Researcher: The target is bacterial ribose 5-phosphate isomerase B.

Target sequence: MEKKIIIMGADPSGYELKNSVKEHLLAKNYTIKDITESGPIGYCDVGDKVGEIISEHPEYVGFAFCGTGMGVSISANKHKNVYCGVCESVTTARFCKIINNCNMLSMGGLLITPFKANMMVDAYLEATFSQGFTEATPDDLKCGLKSMKAVENRIYKS

Starting minibinder: SRYQELLREGDREARELVAEWLEENGLSMEDVELDVDVIVIPLPRLGRSVVIITIIILRPDGTVHIIVRIRIV

Here is the predicted structure of the unmutated complex.
């Protein structure tokens, strides 16, 4: 299985959690670009910078961290092609990929511990869009994603 | 911060509880599905916090085991 390229970033409240998740993923031989390797930056900038990269490379995966996960997600989701899920559980991390094909996941360093976060990112990374969900068919999920893309295209008309 | 320190302490305790349970049951991490919550609730008027650890373990046979720990610190 081909490993995805992971883009990471964190503000001061998410920085320690980001480092823990980074260490976990490096031990699993993922390729990581950490835009905050030399220190945290503000959550608006984290979301913007990670979101910009994912917008240009929606096949990459973005993991963004702040106090609650919400600020980085709001900022990242301003970019076209970015679908960031704020996740607080293994289930939401898995389902944001399966149901919505999210290419970014965000977490809160004030809310999520490293033990849980590591399980969350593992569940996200092993999940495949439209596969393994019993409440809708793969075709239903593909139609849902197509509908979301249509909304995005209408808003971002150039 | 003290909040993040308590989360870290709760995380370590959660890992220890899972490891102890797995050993007692002859299972490894690969044998189960887990969910873990560590919640820190500050009580400013008392200068203390409540730390709640909840662990849900799904066994290979589909049955569920739940561990709950609550501390006032």
């Amino acid at each position: 299985m081909e490993k995805k390229i992971i883009i990471m970033g964190a503000d001061p409240s998410g920085y320690e959690l980001k480092n823990s998740v980074k260490e976990h993923l490096l031990a699993k031989n993922y390729t990581i670009k950490d835009i905050t390797e030399s220190g945290p930056i503000g959550y608006c900038d984290v979301g913007d910078k990670v979101g910009e990269i994912i917008s240009e490379h929606p096949e990459y995966v973005g993991f963004a961290f702040c106090g609650t996960g919400m600020g980085v997600s709001i900022s990242a989701n301003k970019h076209k092609n970015v679908y960031c899920g704020v996740c607080e559980s293994v289930t939401t991390a898995r389902f944001c990929k399966i149901i919505n094909n999210c290419n970014m996941l965000s977490m809160g360093g004030l809310l999520i511990t490293p033990f849980k976060a590591n399980m969350m990112v593992d569940a996200y990374l092993e999940a495949t869009f439209s596969q393994g969900f019993t409440e809708a068919t793969p075709d239903d999920l593909k139609c849902g994603l197509k509908s979301m893309k249509a909304v995005e295209n209408r808003i971002y008309k150039s | 911060s003290r909040y993040q320190e308590l989360l870290r302490e709760g995380d370590r305790e959660a890992r220890e509880l899972v490891a102890e349970w797995l050993e007692e049951n002859g299972l490894s991490m690969e044998d189960v599905e887990l969910d873990v919550d560590v919640i820190v609730i500050p009580l400013p008027r008392l200068g203390r916090s409540v730390v709640i650890i909840t662990i849900i373990i799904l066994r290979p046979d589909g049955t569920v085991h739940i561990i709950v720990r609550i501390r006032i610190v």

Modeller: All structures and binding outcomes here are computed, not measured.

Researcher: The first trial is Val36→Ile, in the binder's first strand. The valine lies against target Phe115 and Met119 and makes a backbone hydrogen bond to Lys116. Would one anticipate weaker binding than with the starting design?

Modeller: Yes, weaker binding is anticipated. The variant has no reliable bound structure, but the extra methyl group may crowd a snug site.

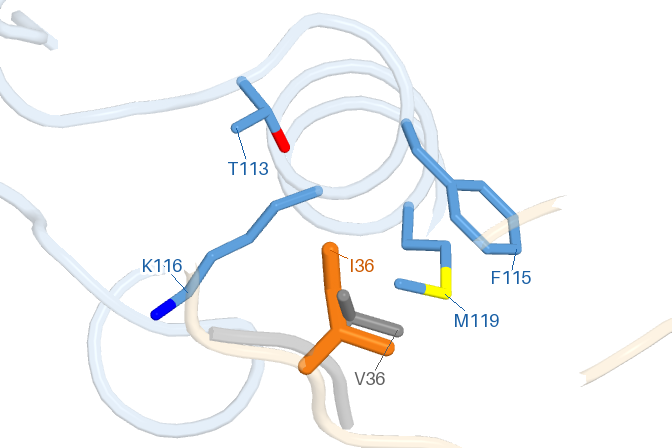
Val36→Ile near target Phe115, Lys116 and Met119, with the old side chain gray, the new one orange and target residues blue. Dashes in these pictures mark polar contacts in a single prediction; the text follows the consensus of the predictions, so the two can differ.

Researcher: Next door, binder Asp37 forms a salt bridge with target Lys116. Is the Asp37→Glu variant predicted to bind worse?

Modeller: No, about equally, so the starting design remains the running best. Glutamate keeps the negative charge, though its placement is too uncertain to say whether the bridge survives.

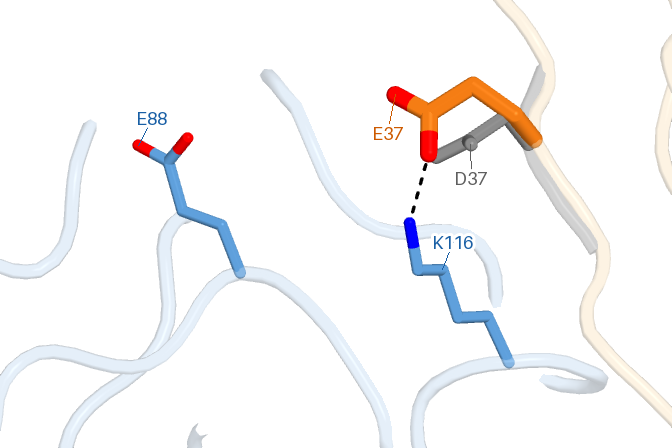
Asp37→Glu with target Glu88 and Lys116.

Researcher: Arg8, in the binder's first helix, forms a salt bridge with target Glu16, while Asp35, in its first strand, only grazes target Val90 and Lys116. Do Arg8→His and Asp35→Tyr together reduce predicted affinity?

Modeller: Yes, they reduce it. The new contacts are unclear. Histidine is shorter than arginine and mostly neutral, so it probably pairs poorly with Glu16, but the tyrosine could also contribute.

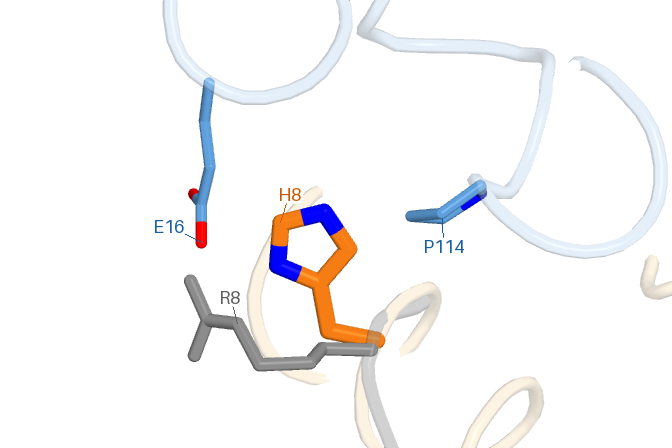
Arg8→His with target Glu16 and Pro114.

Researcher: Val38, in the binder's first strand, rests against target Thr113. Does Val38→Phe weaken the modelled interaction?

Modeller: Yes, it weakens it. No dependable binding geometry emerges. A plausible reading is that the space beside Thr113 suits a compact side chain better than an aromatic ring.

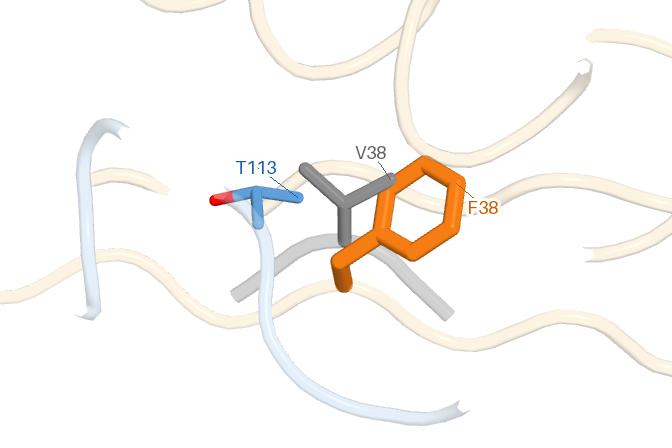
Val38→Phe beside target Thr113.

Researcher: Ala14, in the binder's first helix, touches target Phe115. Thr54, in its second strand, has no consistent target contact. Do Ala14→Thr and Thr54→Ile leave predicted binding intact?

Modeller: Yes, and they improve it, so both enter the running best. Thr14 still touches Phe115, and Ile54 stays off the interface. Elsewhere, binder Met29 now meets Phe115, and binder Val36 adds packing against target Lys116. Threonine may fill out the surface around the ring, while isoleucine may steady the binder's fold. This trial cannot separate their effects.

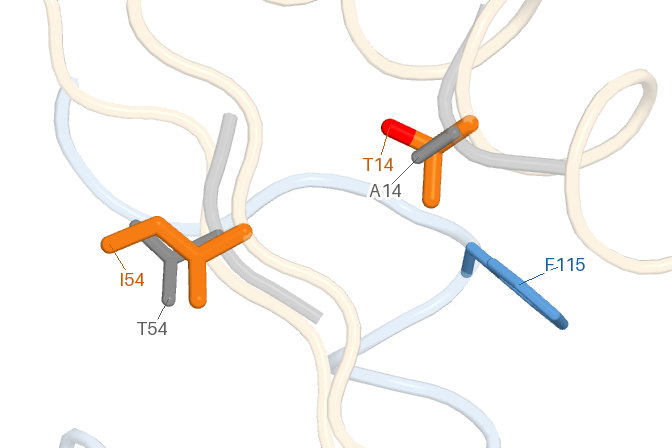
Ala14→Thr and Thr54→Ile, with target Phe115.

Researcher: Binder Thr14 and its helical neighbour Arg15 both contact target Phe115. Would one anticipate a variant with Thr14→Trp and Arg15→Leu to bind less well than the running best?

Modeller: Yes, far weaker binding is anticipated, with no trustworthy placement on the target. Tryptophan may take up the room Phe115 needs, and branched leucine may not reproduce the packing of arginine's long, flexible chain.

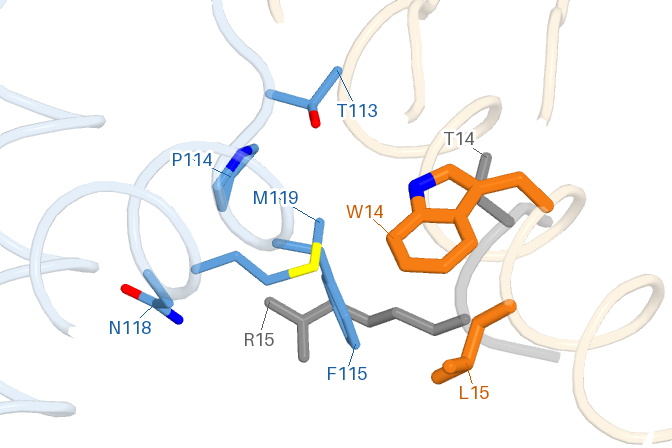
Thr14→Trp and Arg15→Leu near target Pro114, Phe115 and Asn118.

Researcher: Met29 reaches that same target ring from a binder loop. Is the Met29→Ala variant expected to bind worse?

Modeller: Yes, worse. Alanine makes no lasting contact with the target, presumably because it is too short to reach Phe115. As a lone substitution, it supports the idea that methionine's nonpolar contact is useful.

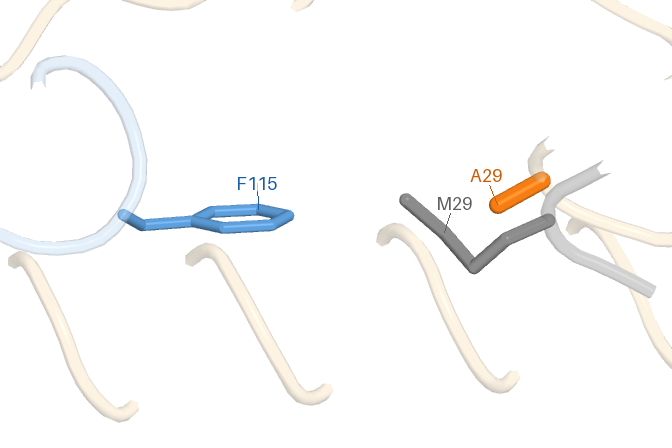
Met29→Ala with target Phe115.

Researcher: In the binder's first helix, Gln4 hydrogen-bonds to the backbone of target Ser13 and touches Leu110. Binder Leu7 nestles against target Leu110, Leu111 and Thr113. Do Gln4→Tyr and Leu7→Glu reduce computed affinity?

Modeller: Yes, they reduce it sharply, and the bound arrangement is uncertain. Glutamate would bring a charge onto a largely nonpolar patch, and tyrosine could forfeit the hydrogen bond. Either might account for the loss.

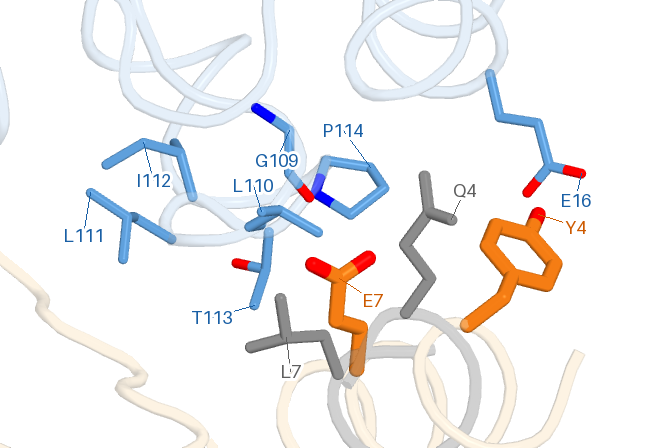
Gln4→Tyr and Leu7→Glu near target Leu110, Leu111 and Thr113.

Researcher: Asp11, in the binder's first helix, sits against target Thr113 and Pro114 and hydrogen-bonds to the Phe115 backbone. Binder Val36 contacts target Phe115, Lys116 and Met119. Do Asp11→Met and Val36→Ala weaken the predicted interaction?

Modeller: Yes, they weaken it greatly. Without a credible complex, the reasons are inferred: methionine lacks the carboxylate that can accept a backbone hydrogen bond, and alanine offers less nonpolar surface than valine.

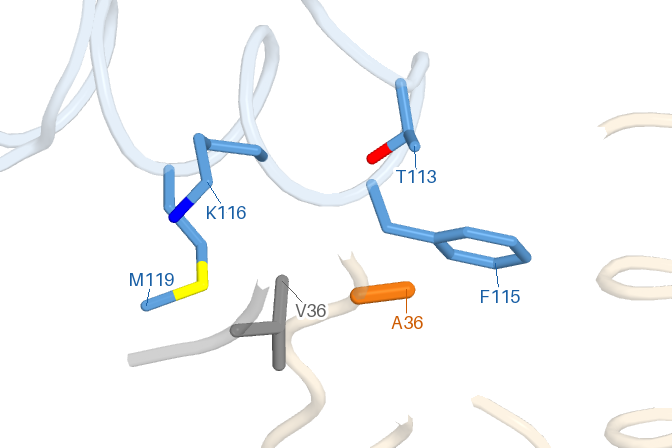
Val36→Ala with target Phe115, Lys116 and Met119.

Researcher: Back at binder Leu7, against target Leu110, Leu111 and Thr113, does Leu7→Trp leave modelled binding intact?

Modeller: No, it impairs it severely. Where the ring would settle is unresolved. Being hydrophobic seems insufficient here, and tryptophan is probably too bulky to fit between the helix and the target loop.

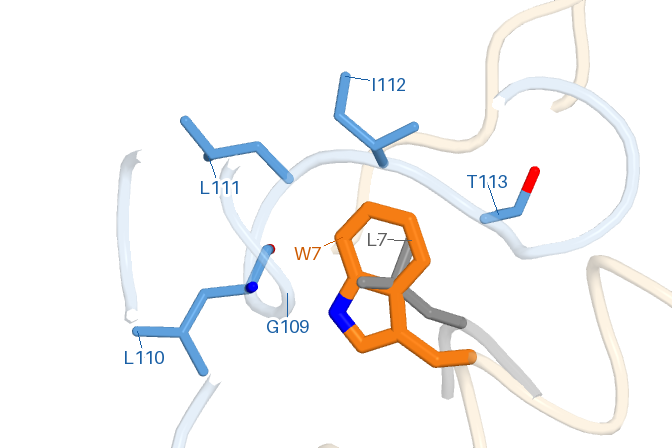
Leu7→Trp beside target residues Gly109 to Thr113.

Researcher: Binder Arg8 pairs with target Glu16, and binder Arg15 lies against target Phe115. Would one anticipate weaker binding with Arg8→Lys and Arg15→Phe?

Modeller: Yes, much weaker binding is anticipated, and the contacts cannot be assigned. Lysine keeps the charge but may lack arginine's reach, while phenylalanine may be too rigid to fit beside the target ring. Neither can be singled out.

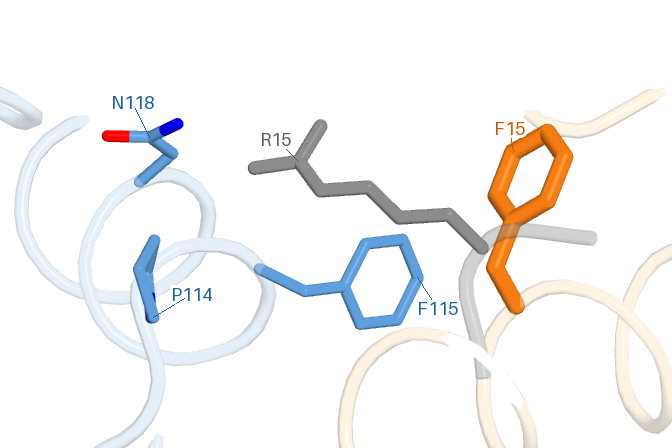
Arg15→Phe near target Pro114, Phe115 and Asn118.

Researcher: Binder Asp37 has its salt bridge to target Lys116, and Ile55, in the binder's second strand, has no regular contact with the target. Is the variant with Asp37→Trp and Ile55→Val predicted to bind worse?

Modeller: No, better, and it becomes the running best. Trp37 only brushes target Glu88, Ser89 and Lys116, and Val55 remains off the interface. Binder Asp35 now forms the salt bridge to Lys116. That handover may offset the lost aspartate, but the contacts do not clearly explain the gain or show which substitution supplies it.

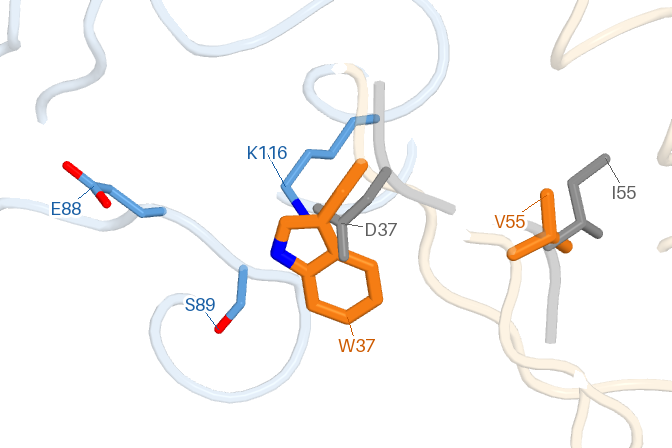
Asp37→Trp and Ile55→Val, with target Glu88, Ser89 and Lys116.

Researcher: In this running best, binder Leu7 leans on target Leu110. Does Leu7→Pro reduce predicted affinity?

Modeller: Yes, by a large margin, leaving no well-defined complex. Proline cannot donate a backbone hydrogen bond, so it likely distorts the first helix as well as giving up leucine's packing.

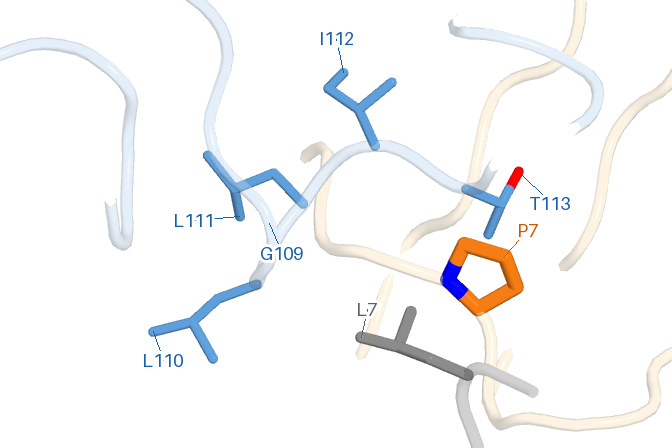
Leu7→Pro, laid onto the earlier design's pose, near target Leu110, Leu111 and Thr113.

Researcher: Tyr3, early in that binder helix, touches target Leu110 and hydrogen-bonds to its backbone. Binder Asp11 lies against target Thr113 and Pro114, with hydrogen bonds to Thr113 and the Phe115 backbone. Do Tyr3→Met and Asp11→Phe weaken the computed interaction?

Modeller: Yes, they weaken it drastically. The variant cannot be positioned with confidence, but neither new side chain is suited to making those hydrogen bonds, and phenylalanine may also crowd the target.

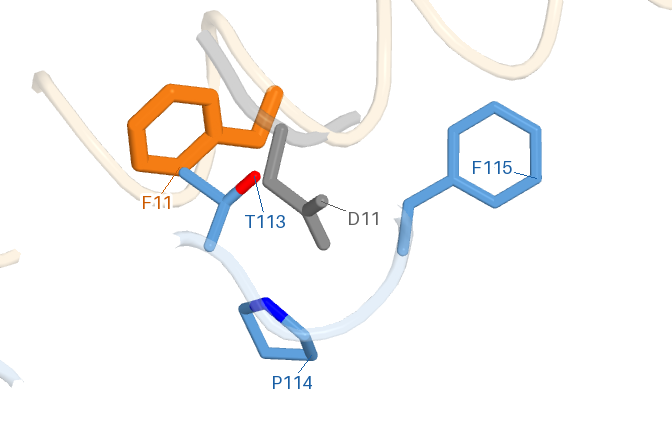
Asp11→Phe, superimposed on the earlier design's pose, with target Thr113, Pro114 and Phe115.

Researcher: Asp11→Gly changes only that aspartate, with the same contacts at stake. Does it leave predicted binding intact?

Modeller: No, it impairs it heavily, and no convincing bound structure results. This isolates position 11. Target Phe115 lies near the start of a helix, where an exposed backbone NH is a natural partner for a carboxylate. Glycine would lose that pairing and may also loosen the binder's own helix.

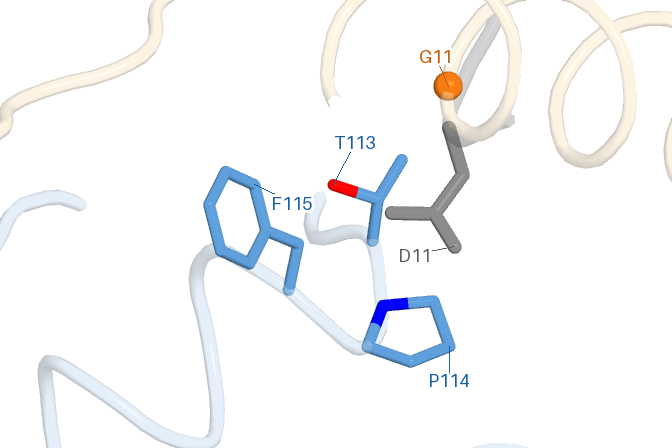
Asp11→Gly, laid onto the earlier design's pose, with target Thr113, Pro114 and Phe115.

Researcher: Binder Thr14 contacts target Phe115, while binder Trp37 skims target Glu88, Ser89 and Lys116. Thr14→Ala and Trp37→Asp restore the starting residues. Would one anticipate weaker binding than with the running best?

Modeller: Yes, far weaker binding is anticipated. Ala14 still touches Phe115, and Asp37 regains its bridge to Lys116. However, binder Met29 leaves Phe115, and binder Val36 loses its packing against Lys116. Those contacts arrive and depart with Thr14, which suggests that it supports them, though the predicted loss may also involve position 37.

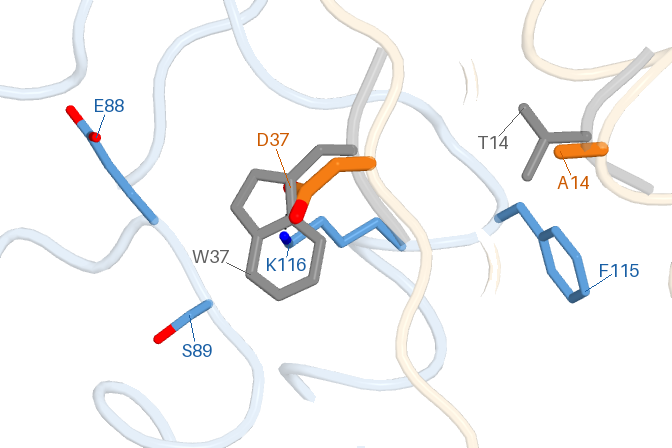
Thr14→Ala and Trp37→Asp, with target Glu88, Ser89, Phe115 and Lys116.

Researcher: Arg8→Tyr replaces the binder's partner for target Glu16, and Trp37→Asp again replaces the tryptophan lying lightly by target Lys116. Is this variant expected to bind worse?

Modeller: Yes, far worse. Its geometry is in doubt, but neutral tyrosine would not sustain the Glu16 salt bridge. Since Trp37→Asp also features in the previous trial, it may share responsibility.

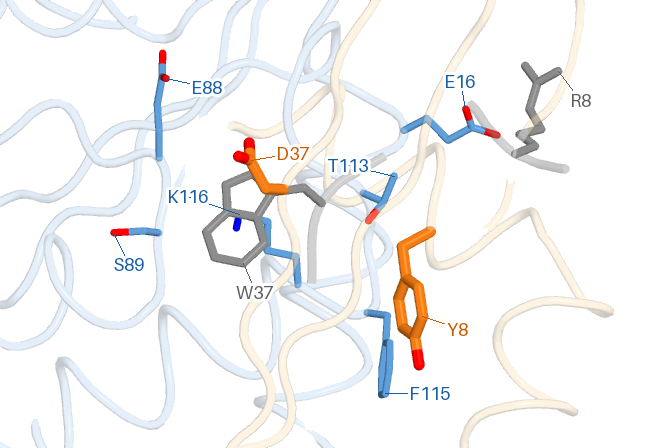
Arg8→Tyr and Trp37→Asp, superimposed on the earlier design's pose, with target Glu16, Glu88, Ser89 and Lys116.

Researcher: Binder Tyr3 rests on target Leu110 and hydrogen-bonds to its backbone. Does Tyr3→Arg reduce predicted affinity?

Modeller: No, it raises it, and the substitution is kept. Arg3 preserves both the packing and the hydrogen bond. Its long stem can lie along leucine, and its charged tip may be a better donor to a backbone carbonyl, although the unchanged contacts leave the gain unexplained.

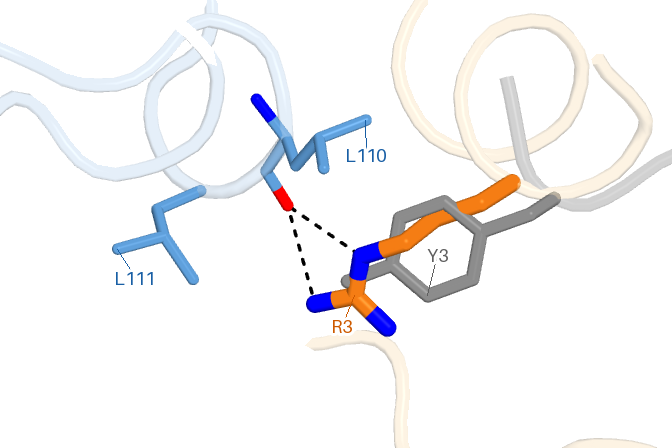
Tyr3→Arg beside target Leu110 and Leu111.

Researcher: Which design is best overall?

Modeller: The one carrying Tyr3→Arg, Ala14→Thr, Asp37→Trp, Thr54→Ile and Ile55→Val. It is predicted to bind far better than the starting design, and its interface is modelled with confidence.

Final sequence: SRRQELLREGDRETRELVAEWLEENGLSMEDVELDVWVIVIPLPRLGRSVVIIIVIILRPDGTVHIIVRIRIV

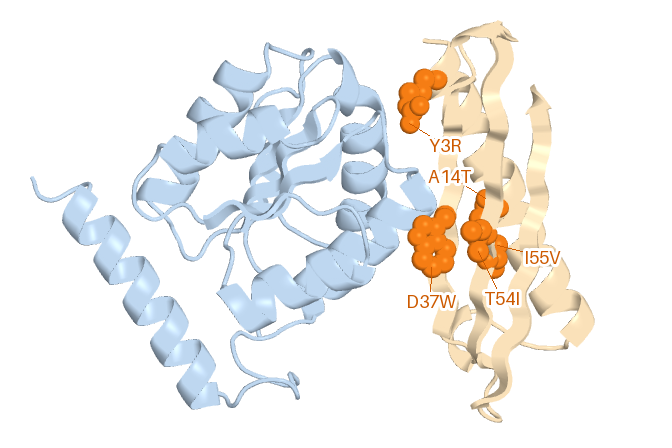
The whole final complex, with the target pale blue, the binder pale orange and side chains that differ from the start as orange spheres.

Researcher: What does this target want from a binder?

Modeller: The predictions favor a helix fitted closely along the target's Leu110 to Phe115 stretch. On the binder, that means arginine at position 3 to bond with the Leu110 backbone, leucine at 7 for nonpolar packing, and aspartate at 11 for the Phe115 backbone. Binder Gln4 and Arg8 add polar links to target Ser13 and Glu16, though neither is changed alone.

They also favor surrounding target Phe115 with binder Thr14, Arg15, Val18, Val36 and the long side chain of Met29. Along the binder's first strand, Leu34 covers target Met119, compact valines suit positions 36 and 38, and Asp35 supplies an acidic partner for target Lys116. Binder Trp37, Ile54 and Val55 belong to favorable pairs of substitutions, but their individual worth is unknown, as is that of Thr14.

The predictions disfavor extra bulk at binder positions 7, 36 and 38, proline at 7, and trimming away Asp11 or Met29. Paired substitutions also caution against a charge at 7, a large ring at 14, and replacing Arg8 or Arg15.